Engineer: The target is heme oxygenase from Hyphomonadaceae.

Target sequence: MDIVDTIRQDLRVKTADNHGRVDELISRHDLTRPEGLAAFLAINHLAYTSISRHLRPHSGFTLPRLSLDEIEADLASLGAGLPTWHAEPDMETAHPIGIIYVIAGSRLGGTVLHARWQQTDDSNVRLAGRFLSQMTDRSCWTDFLLQVSNARISQSEFIDIVESAKCCFSIFEAACHDVTRKFAYDPPQPRN

Starting minibinder: MRRWTPEQWALLRAILELAEEAPDAETEAYYEAAARYYARPDRPFTPEEDARLRRIIREGRRR

The two are predicted to dock like this:
């Protein structure tokens, strides 16, 4: 049993419920439709903006790129404004390794999400693929696994890592709920 | 117009779950590569591809 595979598996098991709730909420947004893609982009913009205030360097670990410029350009291509939090949660535990795990792990499915988006027949959606193209790069996940294999992680540090990953998923979950309420996202719309 | 059905989307998600649950990096890479190979947006799954994906998922989920 490889120690990096044990840490990865234990982290996955301990955060599985949080991860599953976020996946279920995000999966409701159809990436081939303007409203679904805009919601997906807004969720990630809210979450990354919140996370960026807490993410700090950690020796031996590469920080993932949060792709906010790509998200903002895609929102602009859809005619959507930048989202703002209505009810931003506090991030109570912010261990960098836990945050990197969540963000880097999200790239595992990026190729599938990108391929779903490519099925669009909507011309505005077609112009808004910058963020999803970035998500197809899973090098940050491979880097994370190598960096974890080189790290010395005590049991107490691992507890903080798990709690930070849970907080990270909670921020994504809160962003899903904030966007679903759709109160801040009613720009002028045509009557079609 | 070629759109994946909800069932096809679920098959791709199931493969990705197997990648996330993989016991080692080689097994993770196998499932991720399978997801990448079958995530072709220009056409629906053939019955052969559907059957193959379901087989891969069943074998990956066995006790």
């Amino acid at each position: 049993m490889d120690i990096v595979d044990t840490i990865r598996q234990d982290l996955r098991v301990k955060t599985a419920d949080n991860h599953g709730r976020v996946d279920e909420l995000i999966s409701r947004h159809d990436l081939t439709r303007p409203e679904g893609l805009a919601a997906f982009l807004a969720i990630n913009h809210l979450a990354y903006t919140s996370i960026s205030r807490h993410l700090r360097p950690h020796s031996g670990f590469t920080l993932p790129r949060l792709s906010l410029d790509e998200i903002e350009a895609d929102l602009a291509s859809l005619g959507a404004g930048l989202p703002t939090w209505h009810a931003e949660p506090d991030m109570e535990t912010a261990h960098p390794i836990g945050i990197i795990y969540v963000i880097a792990g999200s790239r595992l499915g990026g190729t599938v999400l990108h391929a779903r988006w490519q099925q669009t027949d909507d011309s505005n959606v077609r112009l808004a693929g910058r963020f999803l193209s970035q998500m197809t790069d899973r090098s940050c996940w491979t880097d994370f696994l190598l960096q974890v294999s080189n790290a010395r992680i005590s049991q107490s540090e691992f507890i903080d890592i798990v709690e930070s990953a849970k907080c990270c998923f909670s921020i994504f979950e809160a962003a899903c709920h904030d966007v679903t309420r759709k109160f801040a996202y009613d720009p002028p719309q045509p009557r079609n | 117009m070629r759109r994946w059905t909800p069932e096809q989307w679920a098959l791709l998600r199931a493969i990705l779950e197997l990648a996330e649950e993989a016991p080692d990096a080689e097994t993770e890479a196998y499932y991720e590569a399978a997801a990448r190979y079958y995530a072709r947006p220009d056409r629906p799954f053939t019955p052969e591809e559907d059957a193959r994906l379901r087989r891969i998922i069943r074998e990956g989920r066995r006790r």

Analyst: All structures and binding outcomes here are computed predictions, not measurements.

Engineer: What does the swap E32F do to the binder?

Analyst: The candidate ranks lower than the starting design, which remains the baseline. E32, in the binder's second helix, lies against the target's R138. With phenylalanine, no reliable binding pose emerges. Losing a negative charge beside that arginine is a plausible cause.

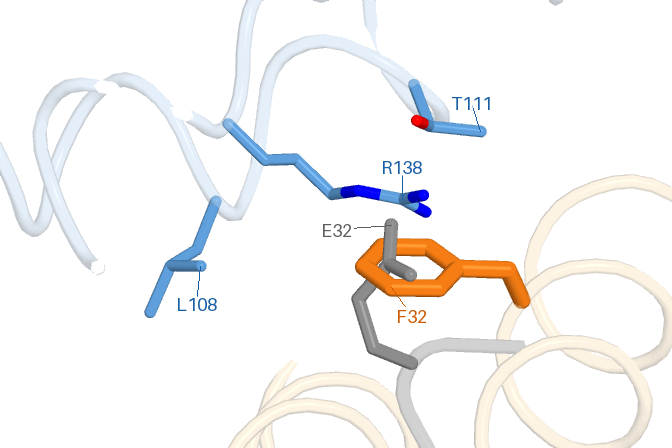
Binder swap E32F near target L108, T111 and R138, with the old side chain gray, the new one orange and target residues blue. The close-ups each come from a single predicted structure, whose polar contacts are dashed; some don't hold up in repeat predictions, and the text doesn't count them.

Engineer: How about P23D+D24E+E32M?

Analyst: It ranks far lower. The binder's loop residues P23 and D24 only graze target D5 and R8, while E32M again removes the acid beside target R138. The candidate has no dependable pose, so I can't divide the blame.

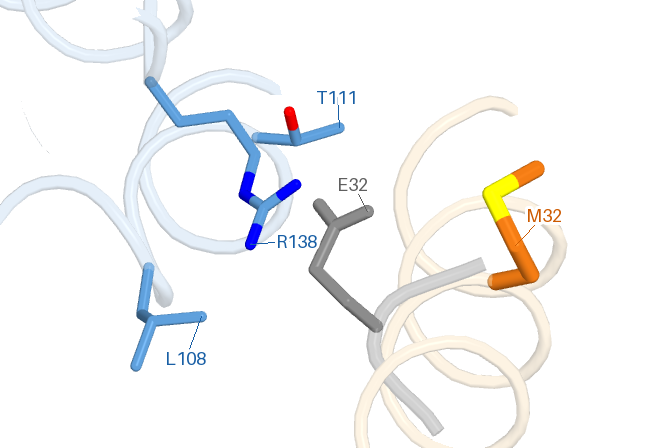
E32M overlaid on the earlier pose, with target L108, T111 and R138.

Engineer: And R3K, near the binder's N-terminus?

Analyst: The ranking is essentially level, and the baseline stays. R3 hydrogen-bonds to target T32, whereas lysine merely brushes target Q119 and D121. Elsewhere, binder E28 gains contact with target W141. The T32 bond seems dispensable in this setting.

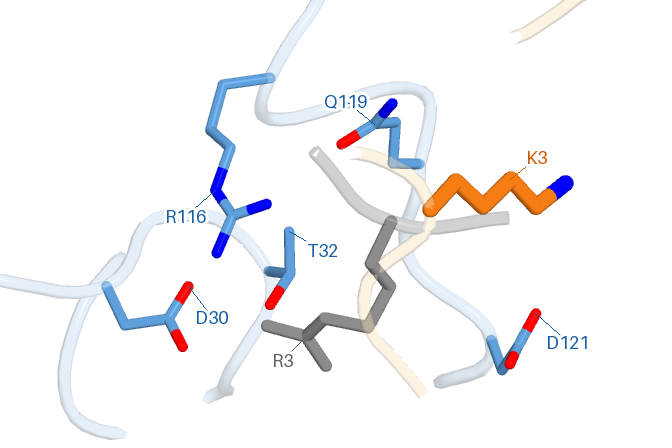
R3K with target T32, R116, Q119 and D121.

Engineer: What happens with E20D?

Analyst: That ranks lower. E20, in the binder's first helix, only just reaches target R12, H19 and L108, and aspartate leaves the pose uncertain. Such faint contacts explain little, though aspartate's shorter reach and poorer fit to helices could matter.

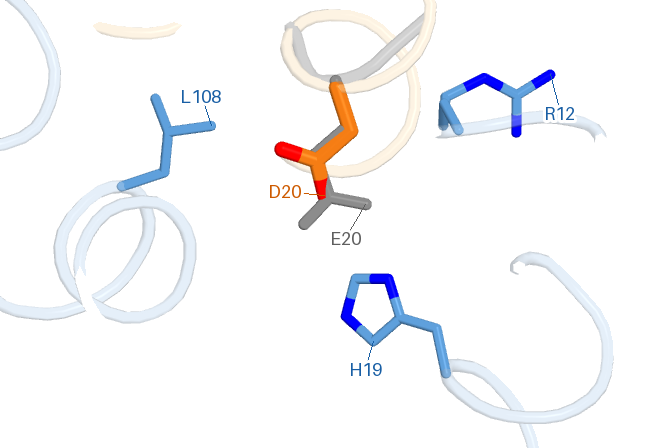
E20D overlaid on the earlier pose, with target R12, H19 and L108.

Engineer: What about L16I, in the same helix?

Analyst: It ranks higher and becomes the baseline. Leucine rests on target G109 and V112, and isoleucine keeps both while adding L108. Branching nearer the backbone may suit this nonpolar patch, where the glycine leaves room for a close approach. Binder L12 loses target V112, but E20 settles against target H19, and E28 gains a salt bridge to target R8 and contact with L108.

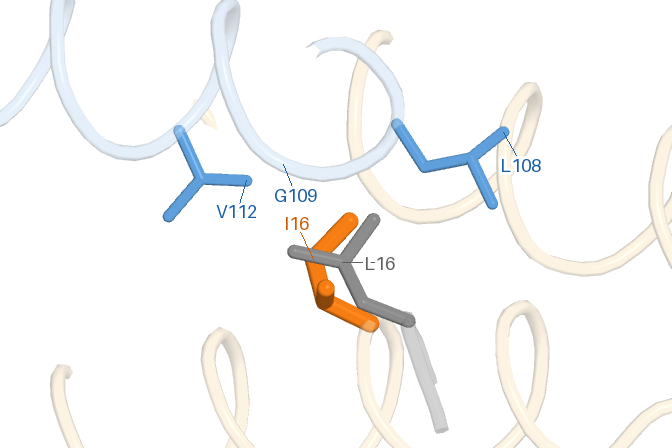
L16I with target L108, G109 and V112.

Engineer: How does W9F+R13G+E21L fare?

Analyst: Lower than the baseline. All sit in the binder's first helix. W9 covers target V112, L113 and R116, while phenylalanine shifts to A115, R116 and Q119. G13 gives up a faint touch on target S27, and L21 loosens the contact with target R12. Glycine may also destabilize the helix, but no swap is isolated here.

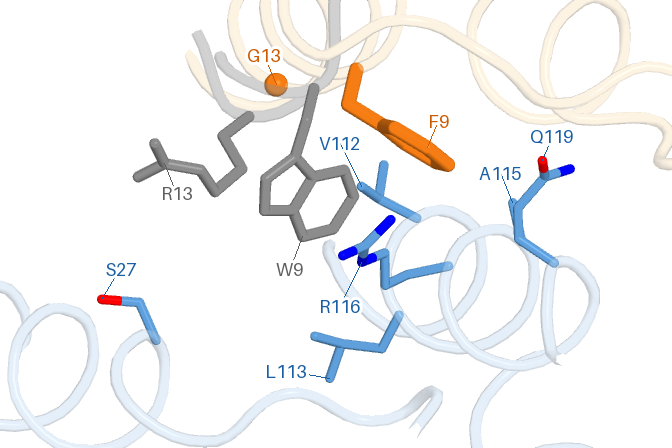
W9F and R13G with target S27, V112, L113, R116 and Q119.

Engineer: What comes of E20Y+E28D+R58E?

Analyst: The candidate ranks far lower, with no trustworthy pose. In the baseline, E20 lies against target H19 and L108. Binder E28 pairs with target R8, rests on L108 and hydrogen-bonds to W141, contacts a shorter aspartate might miss. R58, in the binder's third helix, has no lasting target contact. Any of these swaps could be responsible.

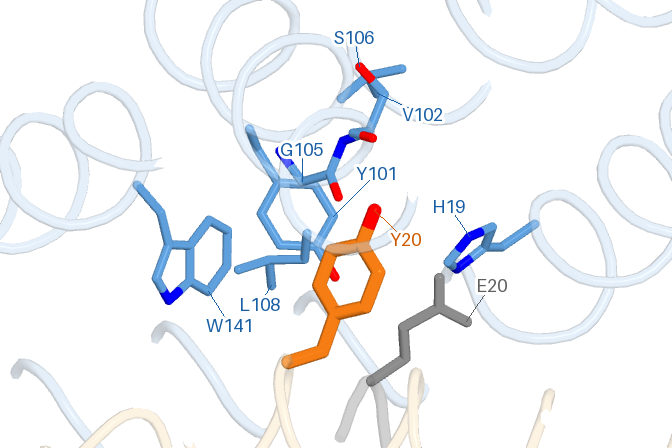
E20Y with target H19, Y101, L108 and W141.

Engineer: And E20Y alone?

Analyst: This one ranks higher and is the new baseline. The glutamate sat near the like charge of target D23. Tyrosine removes that pairing, packs against target R12, H19 and L108, and hydrogen-bonds to Y101, while its backbone bonds to R8. A ring with a polar tip appears to suit this mixed surface. Binder R13 also gains a salt bridge to target D23. The previous candidate's drop therefore probably involves E28D, R58E or both.

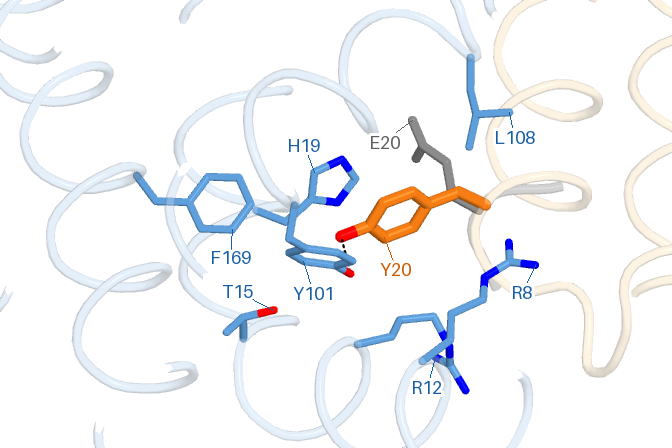
E20Y with target R8, R12, H19, Y101 and L108.

Engineer: Where does W9F+E21R+A25E land?

Analyst: It ranks higher, so these swaps join L16I and E20Y in the baseline. F9 keeps target V112 and R116 but releases L113. R21 trades packing on target R12 for a glancing touch on A16. At the start of the binder's second helix, A25 hardly reaches target D5, whereas E25 lies against L145. Binder L12 regains target V112, R13 packs against target S27, and E17 hydrogen-bonds to target H19. W9F appears in both a gain and a loss, so its own contribution is unresolved.

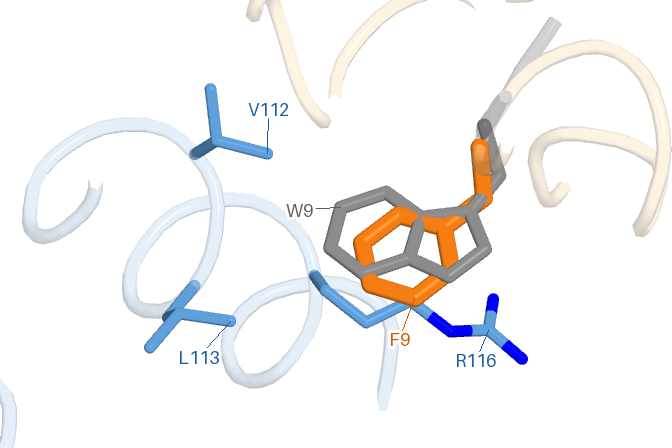
W9F with target V112, L113 and R116.

Engineer: What does T27Q do, in the binder's second helix?

Analyst: It ranks far lower. T27 has no steady partner on the target, and glutamine just skims target R8. The pose shifts, and despite some new contacts, binder R3, R13 and I16 lose target T32, D23 and L108, respectively. The longer side chain may disturb how the binder sits.

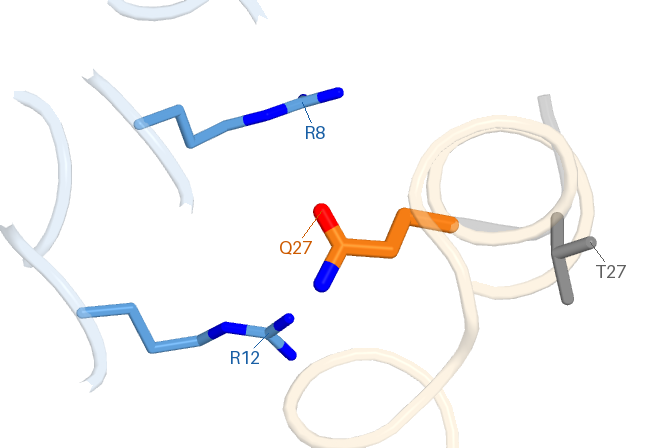
T27Q with target R8 and R12, the old binder overlaid on the new pose.

Engineer: And in combination, as R3K+T27Q+L53Y?

Analyst: Again the ranking is far lower. K3 keeps the salt bridge to target D121 and bonds to the backbone of Q119, but loses T32. Q27 now packs against target R8 and hydrogen-bonds to W141, while binder position 53 stays clear of the target. The pose moves, pulling binder R13 off target D23 and S27. T27Q is the likeliest cause, given its result alone.

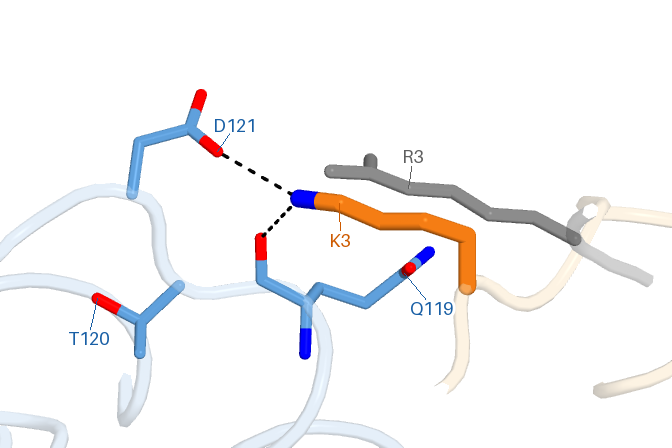
R3K with target Q119, T120 and D121, the old binder overlaid on the new pose.

Engineer: What about D24E by itself?

Analyst: Far lower than the baseline. D24, in the loop between the binder's first and second helices, makes no persistent target contact. Glutamate grazes target M1, D5, R8 and L145, and the binder shifts, with R3, W4 and R13 losing contacts to target T32, R116 and S27, respectively. Aspartate often caps the start of a helix, so it may be supporting the fold.

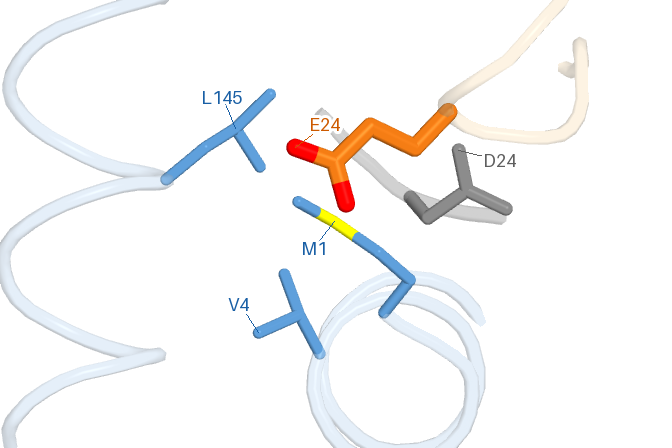
D24E with target M1, V4 and L145, the old binder overlaid on the new pose.

Engineer: How does W4Y+Y20I+A22Q compare?

Analyst: It ranks far lower and yields no credible pose. In the binder's opening loop, W4 spreads over target A115, R116 and Q119, and tyrosine offers a smaller ring. Isoleucine cannot make Y20's hydrogen bond to target Y101. Binder A22 has only marginal contact with target Q9 and R12. The aromatic swaps are natural suspects, though neither is tested alone.

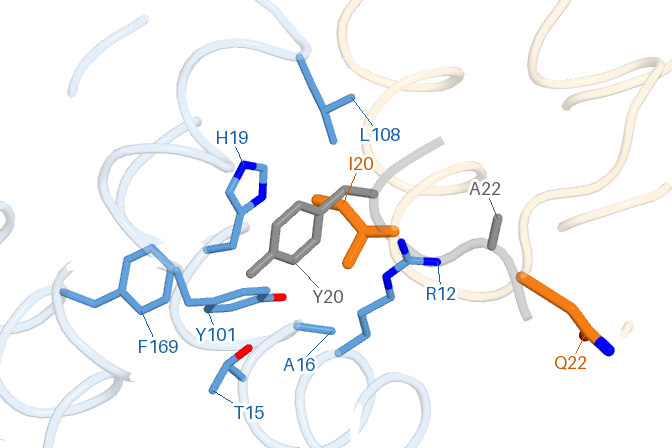
Y20I and A22Q overlaid on the earlier pose, with target R12, H19, Y101 and L108.

Engineer: What is the result for I16F+E17K+Y20W?

Analyst: This also ranks far lower. F16 retains target L108 and G109 but loses V112. K17 exchanges a hydrogen bond to target H19 for packing there and a salt bridge to D23. W20 keeps the bond to target Y101 and extends to G105, S106 and F169. The contacts don't readily explain the drop, although larger rings might crowd this face of the helix.

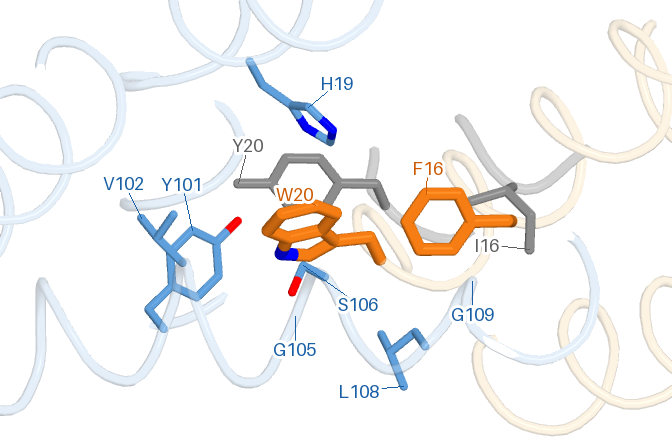
Y20W and I16F with target H19, Y101, G105, L108 and G109.

Engineer: And A39S, in the loop after the binder's second helix?

Analyst: It ranks lower. Alanine's methyl group sits on target V112, whereas serine only brushes T111 and A115. Binder E32 also loses its salt bridge to target R138, and P41 slips off target A115. A hydroxyl probably suits this nonpolar spot poorly.

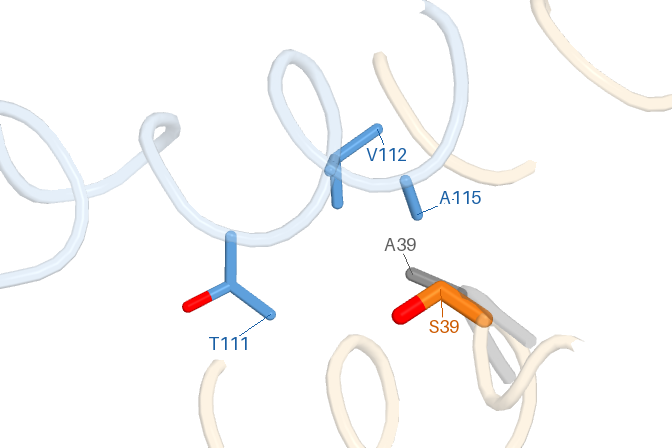
A39S with target T111, V112 and A115.

Engineer: What about A19T, in the binder's first helix?

Analyst: The candidate ranks far lower. A19 has no regular target contact, yet threonine leaves no convincing pose. The contacts offer no explanation, but a branched side chain might strain the helix or its packing within the binder.

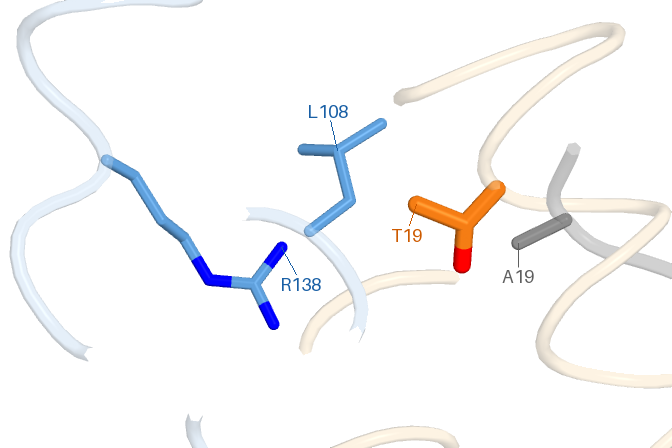
A19T overlaid on the earlier pose, with target L108 and R138.

Engineer: Which design comes out best overall?

Analyst: The one carrying W9F+L16I+E20Y+E21R+A25E. It ranks far higher than the start, and its interface is predicted with confidence.

Final minibinder: MRRWTPEQFALLRAIIELAYRAPDEETEAYYEAAARYYARPDRPFTPEEDARLRRIIREGRRR

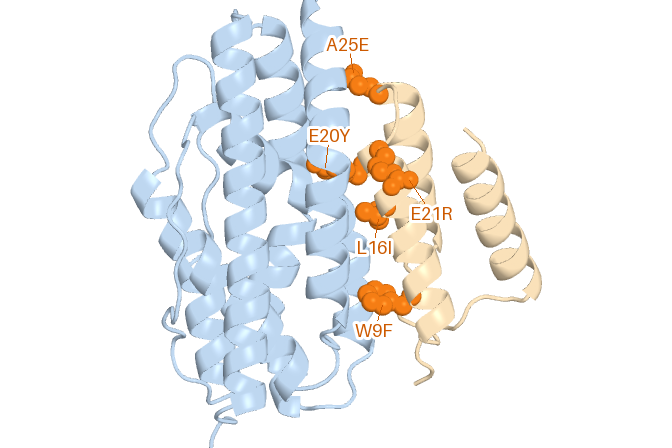
The final complex, with the target pale blue, the binder pale orange and side chains that differ from the start as orange spheres.

Engineer: So what does this target want from a binder?

Analyst: The predictions favor nonpolar side chains over target L108, G109 and V112, supplied by binder F9, L12, I16 and A39. Tyrosine is favored at binder position 20, lying against target H19 and L108 and bonding to Y101. I16 and Y20 have the clearest support, since each ranks higher as a lone swap. Binder W4 and P41 extend the packing around target A115.

Around that center, the modelled interface pairs binder R13 with target D23 and S27, E17 with target H19, E28 with target W141, and E32 with target R138. Binder E25 rests on target L145, R36 bonds to target T111, and R3 reaches target T32 and D121, though lysine is tolerated there in the starting design.

The predictions disfavor phenylalanine at binder position 32, aspartate at 20, serine at 39 and, less conclusively, larger rings at 16 and 20 together. They also favor keeping binder A19, D24 and T27, where even modest swaps rank far lower although the original residues have no steady hold on the target.